# Editing a minibinder against an HxlR-family regulator

This site on an HxlR-family DNA-binding transcriptional regulator posed a mixed chemical problem. Its helices displayed aromatic and aliphatic side chains among histidines, hydroxyl groups and exposed backbone, so a binder had to cover greasy surface without leaving polar groups unpaired.

Target sequence: MNEFSFDQKKIFIAHRIISTKWNIHILFILSHGPSKFSEILHIIPSISDTSLSRCLKGLQTDGIVKKTVSMDRPLQIVYELTPKGLSLAEIIPYLVIWTGIVDPYKKVNAQYPNCKIINRQ

Starting minibinder, 64 residues: PPPPGASPRMRRFAEVFFEARRLVGRPMTDDEVLEKVRELRRRFPDLSEADAYVYVAFAYGALQ

Modelled complex:
């Protein structure tokens, strides 16, 4: 009985998500809470409307992001991470921290235990 | 006047991230990145070095 299933198509989904220019920024933003399209544009000033729309659509298709309607305020569409998306967003800061390691054998242990973005609990 | 009930986590994110965006700019050397990390930590002393680096890196990328 397997709790993990491998499919060759799944590796290409992971590759696509990581290699799309703005996806890791969107994951980083949404890991801090639901956001409107306009708020994401404001946070990433270099992204175009068209690019953000395309990125969010792809992340929705891949089950990483969901679009919801805010019911207790003027009706607004917000984007938020699914549970799968949240687990992915927890990995991304580790890659970024890795880029800053000068001595990989020394700094890895010192940096990871102290990163609040990684340790959300 | 206090803003409406945005989550504390999202308000904190925005505060730190926009300060990191203010600090970063043109291409930076490794030493300049480290200086910006230190400057961000001076303003937000509870950030670890790793957290501050993540904010600086993402802020730099958001301007590219």
């Amino acid at each position: 009985m397997n709790e993990f299933s491998f499919d060759q198509k799944k590796i290409f989904i992971a590759h696509r998500i990581i290699s799309t220019k703005w996806n890791i920024h969107i994951l980083f933003i949404l890991s801090h809470g639901p956001s409107k399209f306009s708020e994401i544009l404001h946070i990433i000033p270099s992204i175009s409307d068209t690019s953000l729309s395309r990125c969010l659509k792809g992340l929705q298709t891949d089950g990483i992001v969901k679009k919801t309607v805010s019911m207790d305020r003027p009706l607004q569409i917000v984007y938020e991470l699914t549970p799968k998306g949240l687990s992915l967003a927890e990995i991304i800061p580790y890659l970024v921290i890795w880029t800053g390691i000068v001595d990989p054998y020394k700094k890895v242990n010192a940096q990871y235990p102290n990163c609040k973005i990684i340790n959300r609990q | 006047p206090p803003p409406p009930g945005a989550s504390p986590r999202m308000r904190r994110f925005a505060e730190v991230f926009f300060e990191a965006r203010r600090l970063v700019g043109r291409p930076m050397t490794d030493d300049e990145v480290l200086e910006k990390v230190r400057e961000l930590r001076r303003r937000f002393p509870d950030l670890s070095e790793a957290d501050a680096y993540v904010y600086v890196a993402f802020a730099y990328g958001a301007l590219q």

All structures were computer models, and every effect on binding was predicted from them rather than measured. Each trial edited the reference, meaning the best design so far, and was compared with it.

## Trial 1: Q64Y

The binder's terminal Gln64, which only grazed target Lys21, Trp22 and Ser46, became tyrosine. Predicted binding was essentially unchanged, and the reference stayed. The ring found no lasting partner, while neighbouring binder Leu63 lost its backbone hydrogen bond to target Ser46.

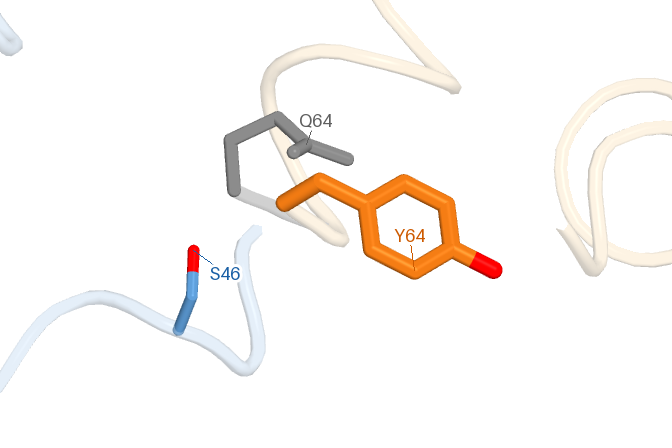
Q64Y near target Ser46, with the old side chain gray, the new one orange and target residues blue. In every panel, a dashed line is a polar contact in that particular model; the text counts only contacts that most of the models share.

## Trial 2: S48A

Alanine replaced binder Ser48, a loop residue that lay against target Asn114 and hydrogen-bonded to its backbone. The variant underperformed in silico. It could not be placed reliably on the target, so blaming the missing hydroxyl remained an inference.

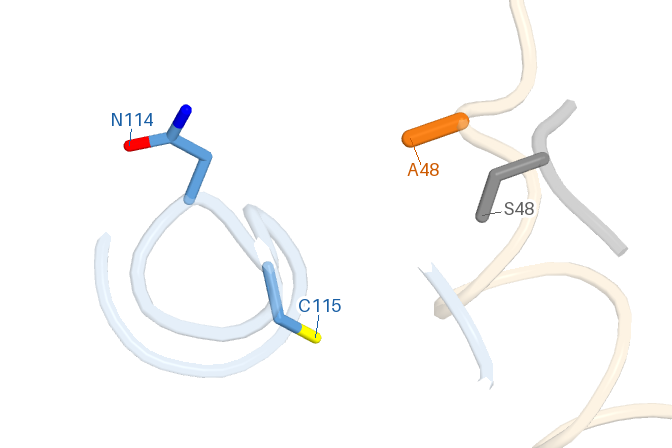
S48A beside target Asn114 and Cys115.

## Trial 3: F13E + S48T + D51A

Three binder residues changed together. Phe13 in helix 1 had touched target Phe28, Ile29, His32 and Ile43, Ser48 had bonded to the target backbone at Asn114, and Asp51 in helix 3 had done so at Lys116 and Ile117. The result was a far poorer predicted binder, with no dependable pose. Putting charge against a largely nonpolar patch was a plausible cause, but the edits' effects could not be separated.

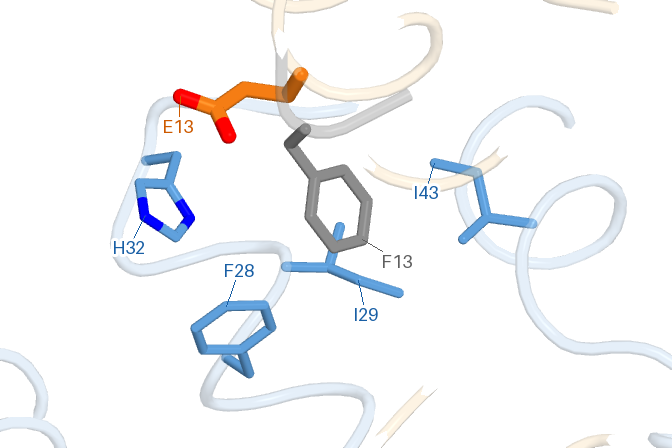
F13E among target Phe28, Ile29, His32 and Ile43.

## Trial 4: Y53K

In binder helix 3, Tyr53 covered target Val96, Ile97 and Gly100 and hydrogen-bonded to Thr99. Changing it to lysine was predicted to destabilize the complex. The new contacts were uncertain, but a flexible, charged chain probably substituted poorly for a hydroxyl-tipped ring.

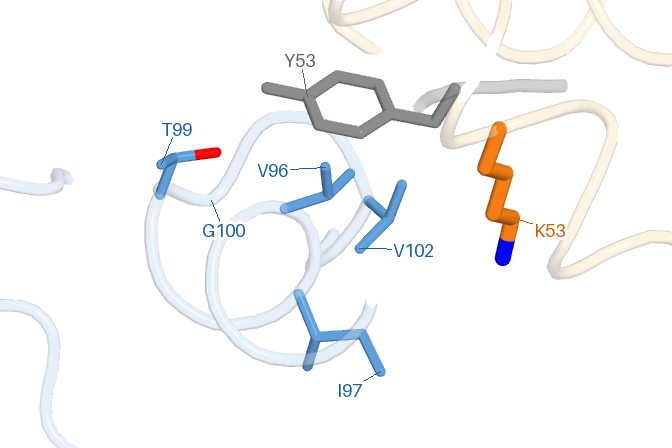
Y53K with target Val96, Ile97, Thr99 and Gly100.

## Trial 5: R9D

This edit reversed the charge of binder Arg9, which sat in helix 1 against target His32 and near the similarly charged Arg120. The variant underperformed in silico and had no well-defined pose. Any relief from repulsion may have been outweighed by losing arginine's reach and packing.

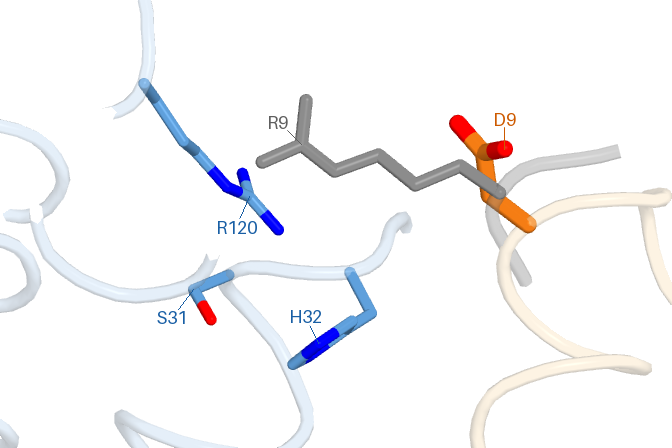
R9D near target Ser31, His32 and Arg120.

## Trial 6: F13V

Valine replaced binder Phe13, removing the ring that met target Phe28, Ile29, His32 and Ile43. Predicted binding fell sharply. No trustworthy arrangement emerged, but the result suggested that hydrophobicity alone was insufficient: valine is short, and its beta branch also suits helices poorly.

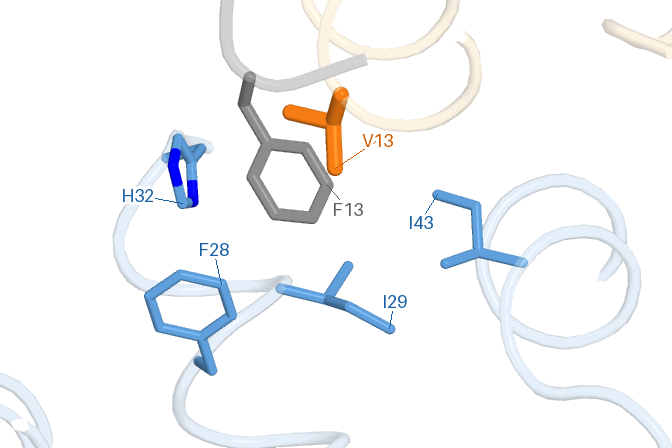
F13V facing target Phe28, Ile29, His32 and Ile43.

## Trial 7: F58L

Binder Phe58 in helix 3, which pressed against target Ile24, His25, Phe28 and Val96, became leucine. This variant outperformed the reference in silico by a wide margin and replaced it. Leu58 kept the backbone hydrogen bond to His25 and the packing with His25, Phe28 and Val96. Contact with Ile24 disappeared, as did that between binder Phe17 and target Phe28. The smaller side chain may have relieved crowding, although the contacts alone did not explain the gain.

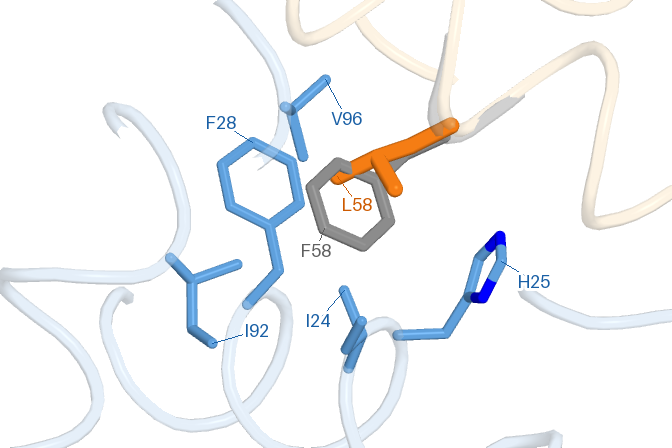
F58L amid target Ile24, His25, Phe28 and Val96.

## Trial 8: A50W + V54K + Y55L

These edits all fell in binder helix 3. Ala50 had touched target Ile97 and Tyr112, Val54 had met target Phe28, Pro93, Val96 and Ile97, and Tyr55 had leaned on target Phe28. The combination was predicted to destabilize the complex severely, and its placement was unresolved. Tryptophan's bulk, a buried lysine charge or the lost tyrosine ring could each have contributed.

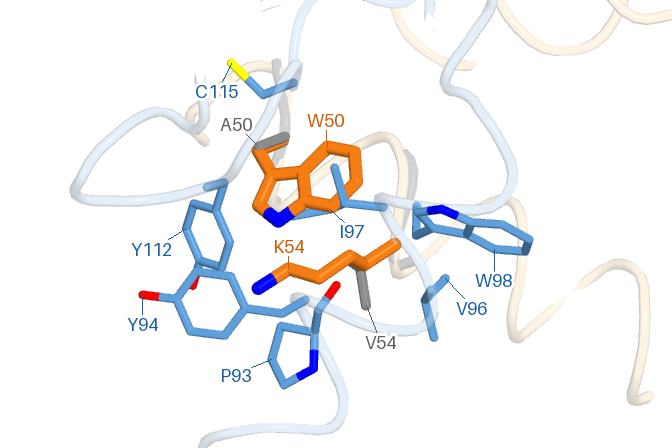
A50W + V54K, with the variant laid onto the earlier design's pose, near target Pro93, Val96, Ile97 and Tyr112.

## Trial 9: D30H

Histidine replaced Asp30, a residue of binder helix 2 with no persistent target contact. The variant was a poorer predicted binder. His30 found no partner either, and binder Leu63 lost its packing with target Pro45. Nothing in the local contacts accounted for the decline.

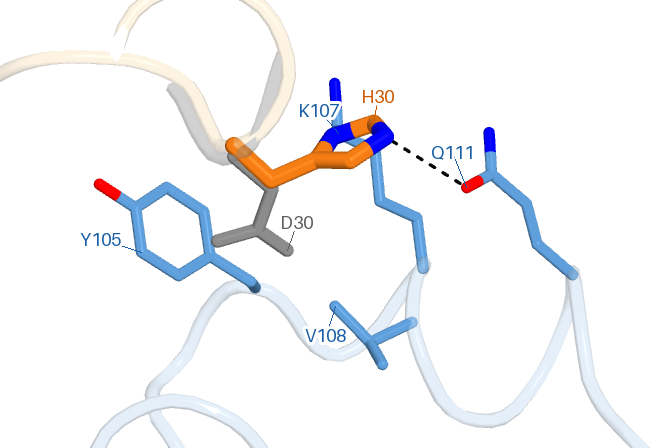
D30H, with the old binder laid onto the new pose, near target Tyr105, Lys107, Val108 and Gln111.

## Trial 10: L34A

Also in helix 2, binder Leu34 merely brushed target Ile118 before being shortened to alanine. The variant underperformed badly in silico. Ala34 made no steady contact, and binder Tyr53 lost its hold on target Val96, Ile97 and Thr99, although binder Phe17 and Tyr55 gained contacts with target Phe28 and His32, respectively. Leu34 may have supported the fold that positioned helix 3.

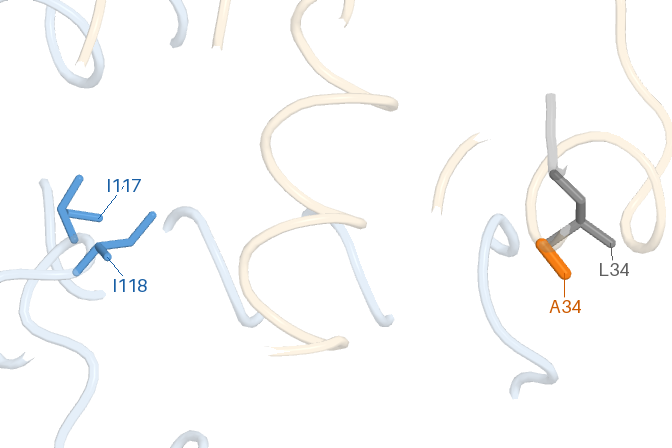
L34A near target Ile117 and Ile118.

## Trial 11: M10K

Met10 in binder helix 1, resting against target Ile29, His32 and Gly33, became lysine. The edit was predicted to stabilize the complex and was carried forward. Lys10 hydrogen-bonded to target Ser35 and the backbone of Ile29 and Gly33, suggesting that this helix end and loop preferred a donor to a nonpolar chain. Elsewhere, binder Glu49 reached target Ile118, and the backbone of binder Gln64 bonded to target Ser46.

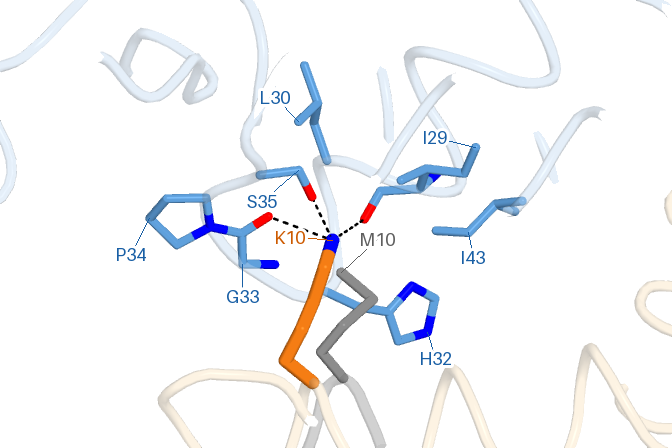
M10K beside target Ile29, His32, Gly33 and Ser35.

## Trial 12: A14L + E15R + D51I

Binder Ala14 and Glu15 in helix 1 changed along with Asp51 in helix 3, and none had a steady target contact in the current reference. The trio gave a better predicted binder, which became the reference. Leu14 reached target Ile43, Arg15 and Ile51 stayed unengaged, and binder Glu49 left target Ile118. Added hydrophobic coverage was one possible explanation, but no edit was tested alone.

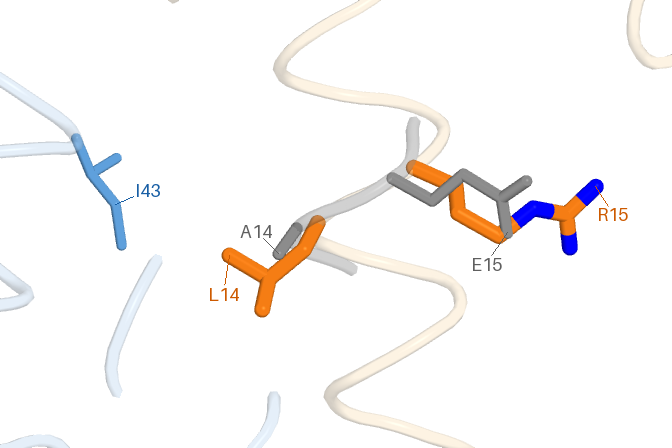
A14L + E15R with target Ile43.

## Trial 13: K10R

Arginine replaced binder Lys10, which by now touched target His32 and bonded to Ser35 and the backbone of Gly33 and Pro34. The two designs performed about equally in silico, so lysine stayed. Arg10 bonded to Ser35 and the backbone of Ile29 and Gly33, and formed a salt bridge with target Glu39. Either donor apparently served, and the extra ion pair brought no clear net benefit.

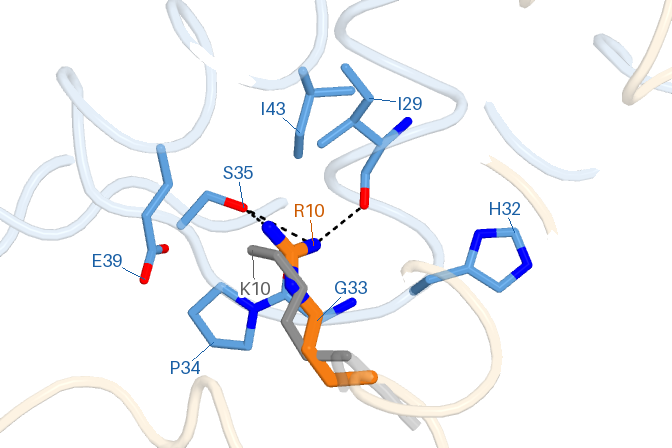
K10R near target Ile29, Gly33, Ser35 and Glu39.

## Trial 14: F13I

Binder Phe13, then seated on target Phe28, Ile29 and His32, became isoleucine. A much poorer predicted binder resulted. Ile13 retained only His32, while binder Arg9 lost target Ser31 and His32, and binder Val54 lost target Phe28. As with valine, a beta-branched chain seemed unable to span the surface that the ring had covered.

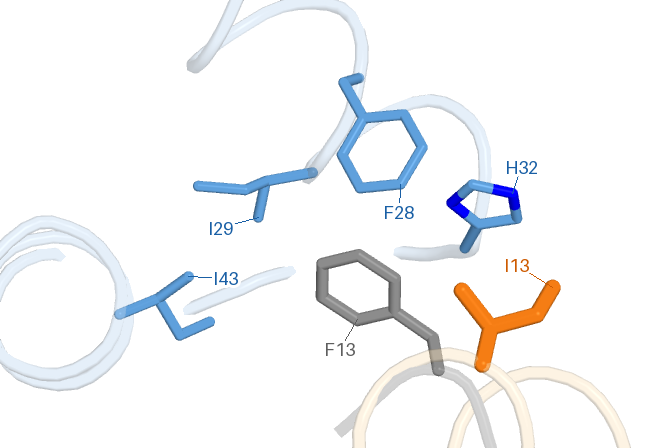
F13I opposite target Phe28, Ile29, His32 and Ile43.

## Trial 15: Y53F

This edit removed the hydroxyl through which binder Tyr53 bonded to target Thr99. The variant underperformed in silico. Phe53 still covered target Val96, Ile97 and Gly100 but no longer engaged Thr99, implying that the polar tip mattered even when the ring remained.

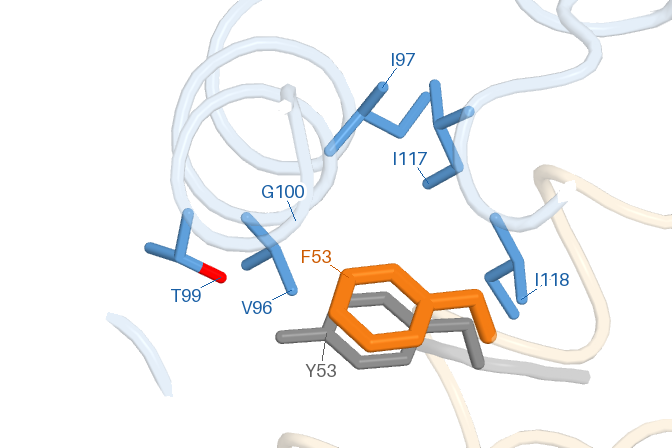
Y53F alongside target Val96, Ile97, Thr99 and Gly100.

## Trial 16: R21V

Valine replaced Arg21 in binder helix 1, which had bonded to the backbone of target His42 and Ile43 and lain against Pro45. The change was predicted to destabilize the complex greatly. Val21 made no lasting contact, probably because it lacked both reach and side-chain donors. Binder Gln64 also lost its bond to target Ser46.

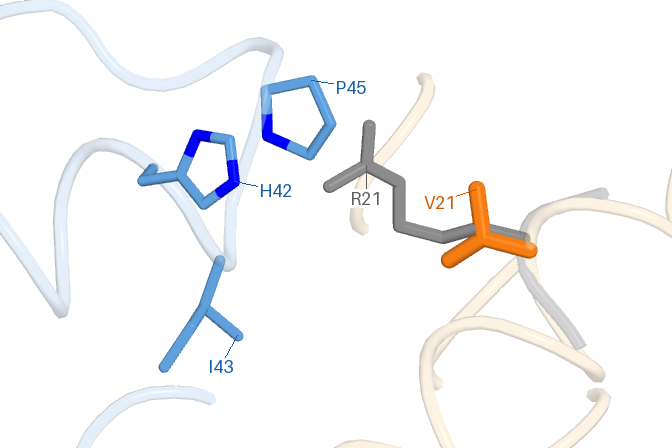
R21V near target His42, Ile43 and Pro45.

## The final design

The best design carried M10K + A14L + E15R + D51I + F58L. It far outperformed the starting design in silico, and its interface was modelled with confidence.

Final sequence: PPPPGASPRKRRFLRVFFEARRLVGRPMTDDEVLEKVRELRRRFPDLSEAIAYVYVALAYGALQ

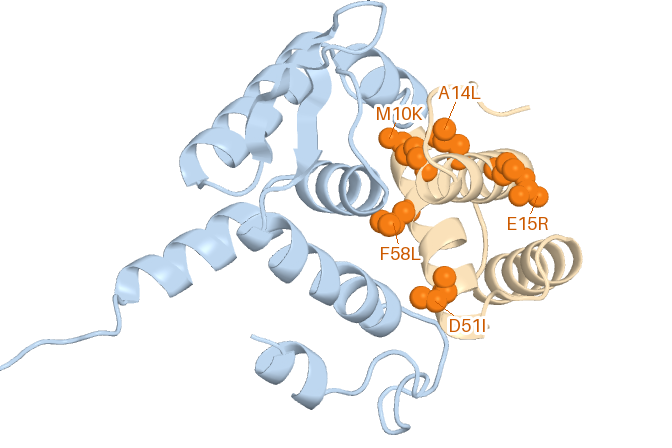
The whole final complex, with the target pale blue, the binder pale orange and side chains that differ from the start as orange spheres.

## What this target wanted from a binder

The predictions favored a hydrophobic centre built from binder helices 1 and 3. Position 13 wanted phenylalanine's broad ring over target Phe28, Ile29 and His32, whereas position 58 preferred the smaller leucine beside target His25, Phe28 and Val96. Binder Leu14, Phe17 and Phe18 covered target Ile43, and binder Ala50, Val54 and Tyr55 extended the nonpolar face, though none of these was tested singly.

Around that centre, the predictions favored hydrogen-bonding side chains: lysine or arginine at binder position 10 for the target loop from Gly33 to Ser35, arginine at 21 for the target backbone at His42 and Ile43, and tyrosine at 53 for target Thr99. They argued against glutamate or beta-branched residues at 13, aspartate at 9, valine at 21, and removing the hydroxyls at 48 or 53. They also favored keeping binder Asp30 and Leu34, since having little target contact did not make a residue safe to replace.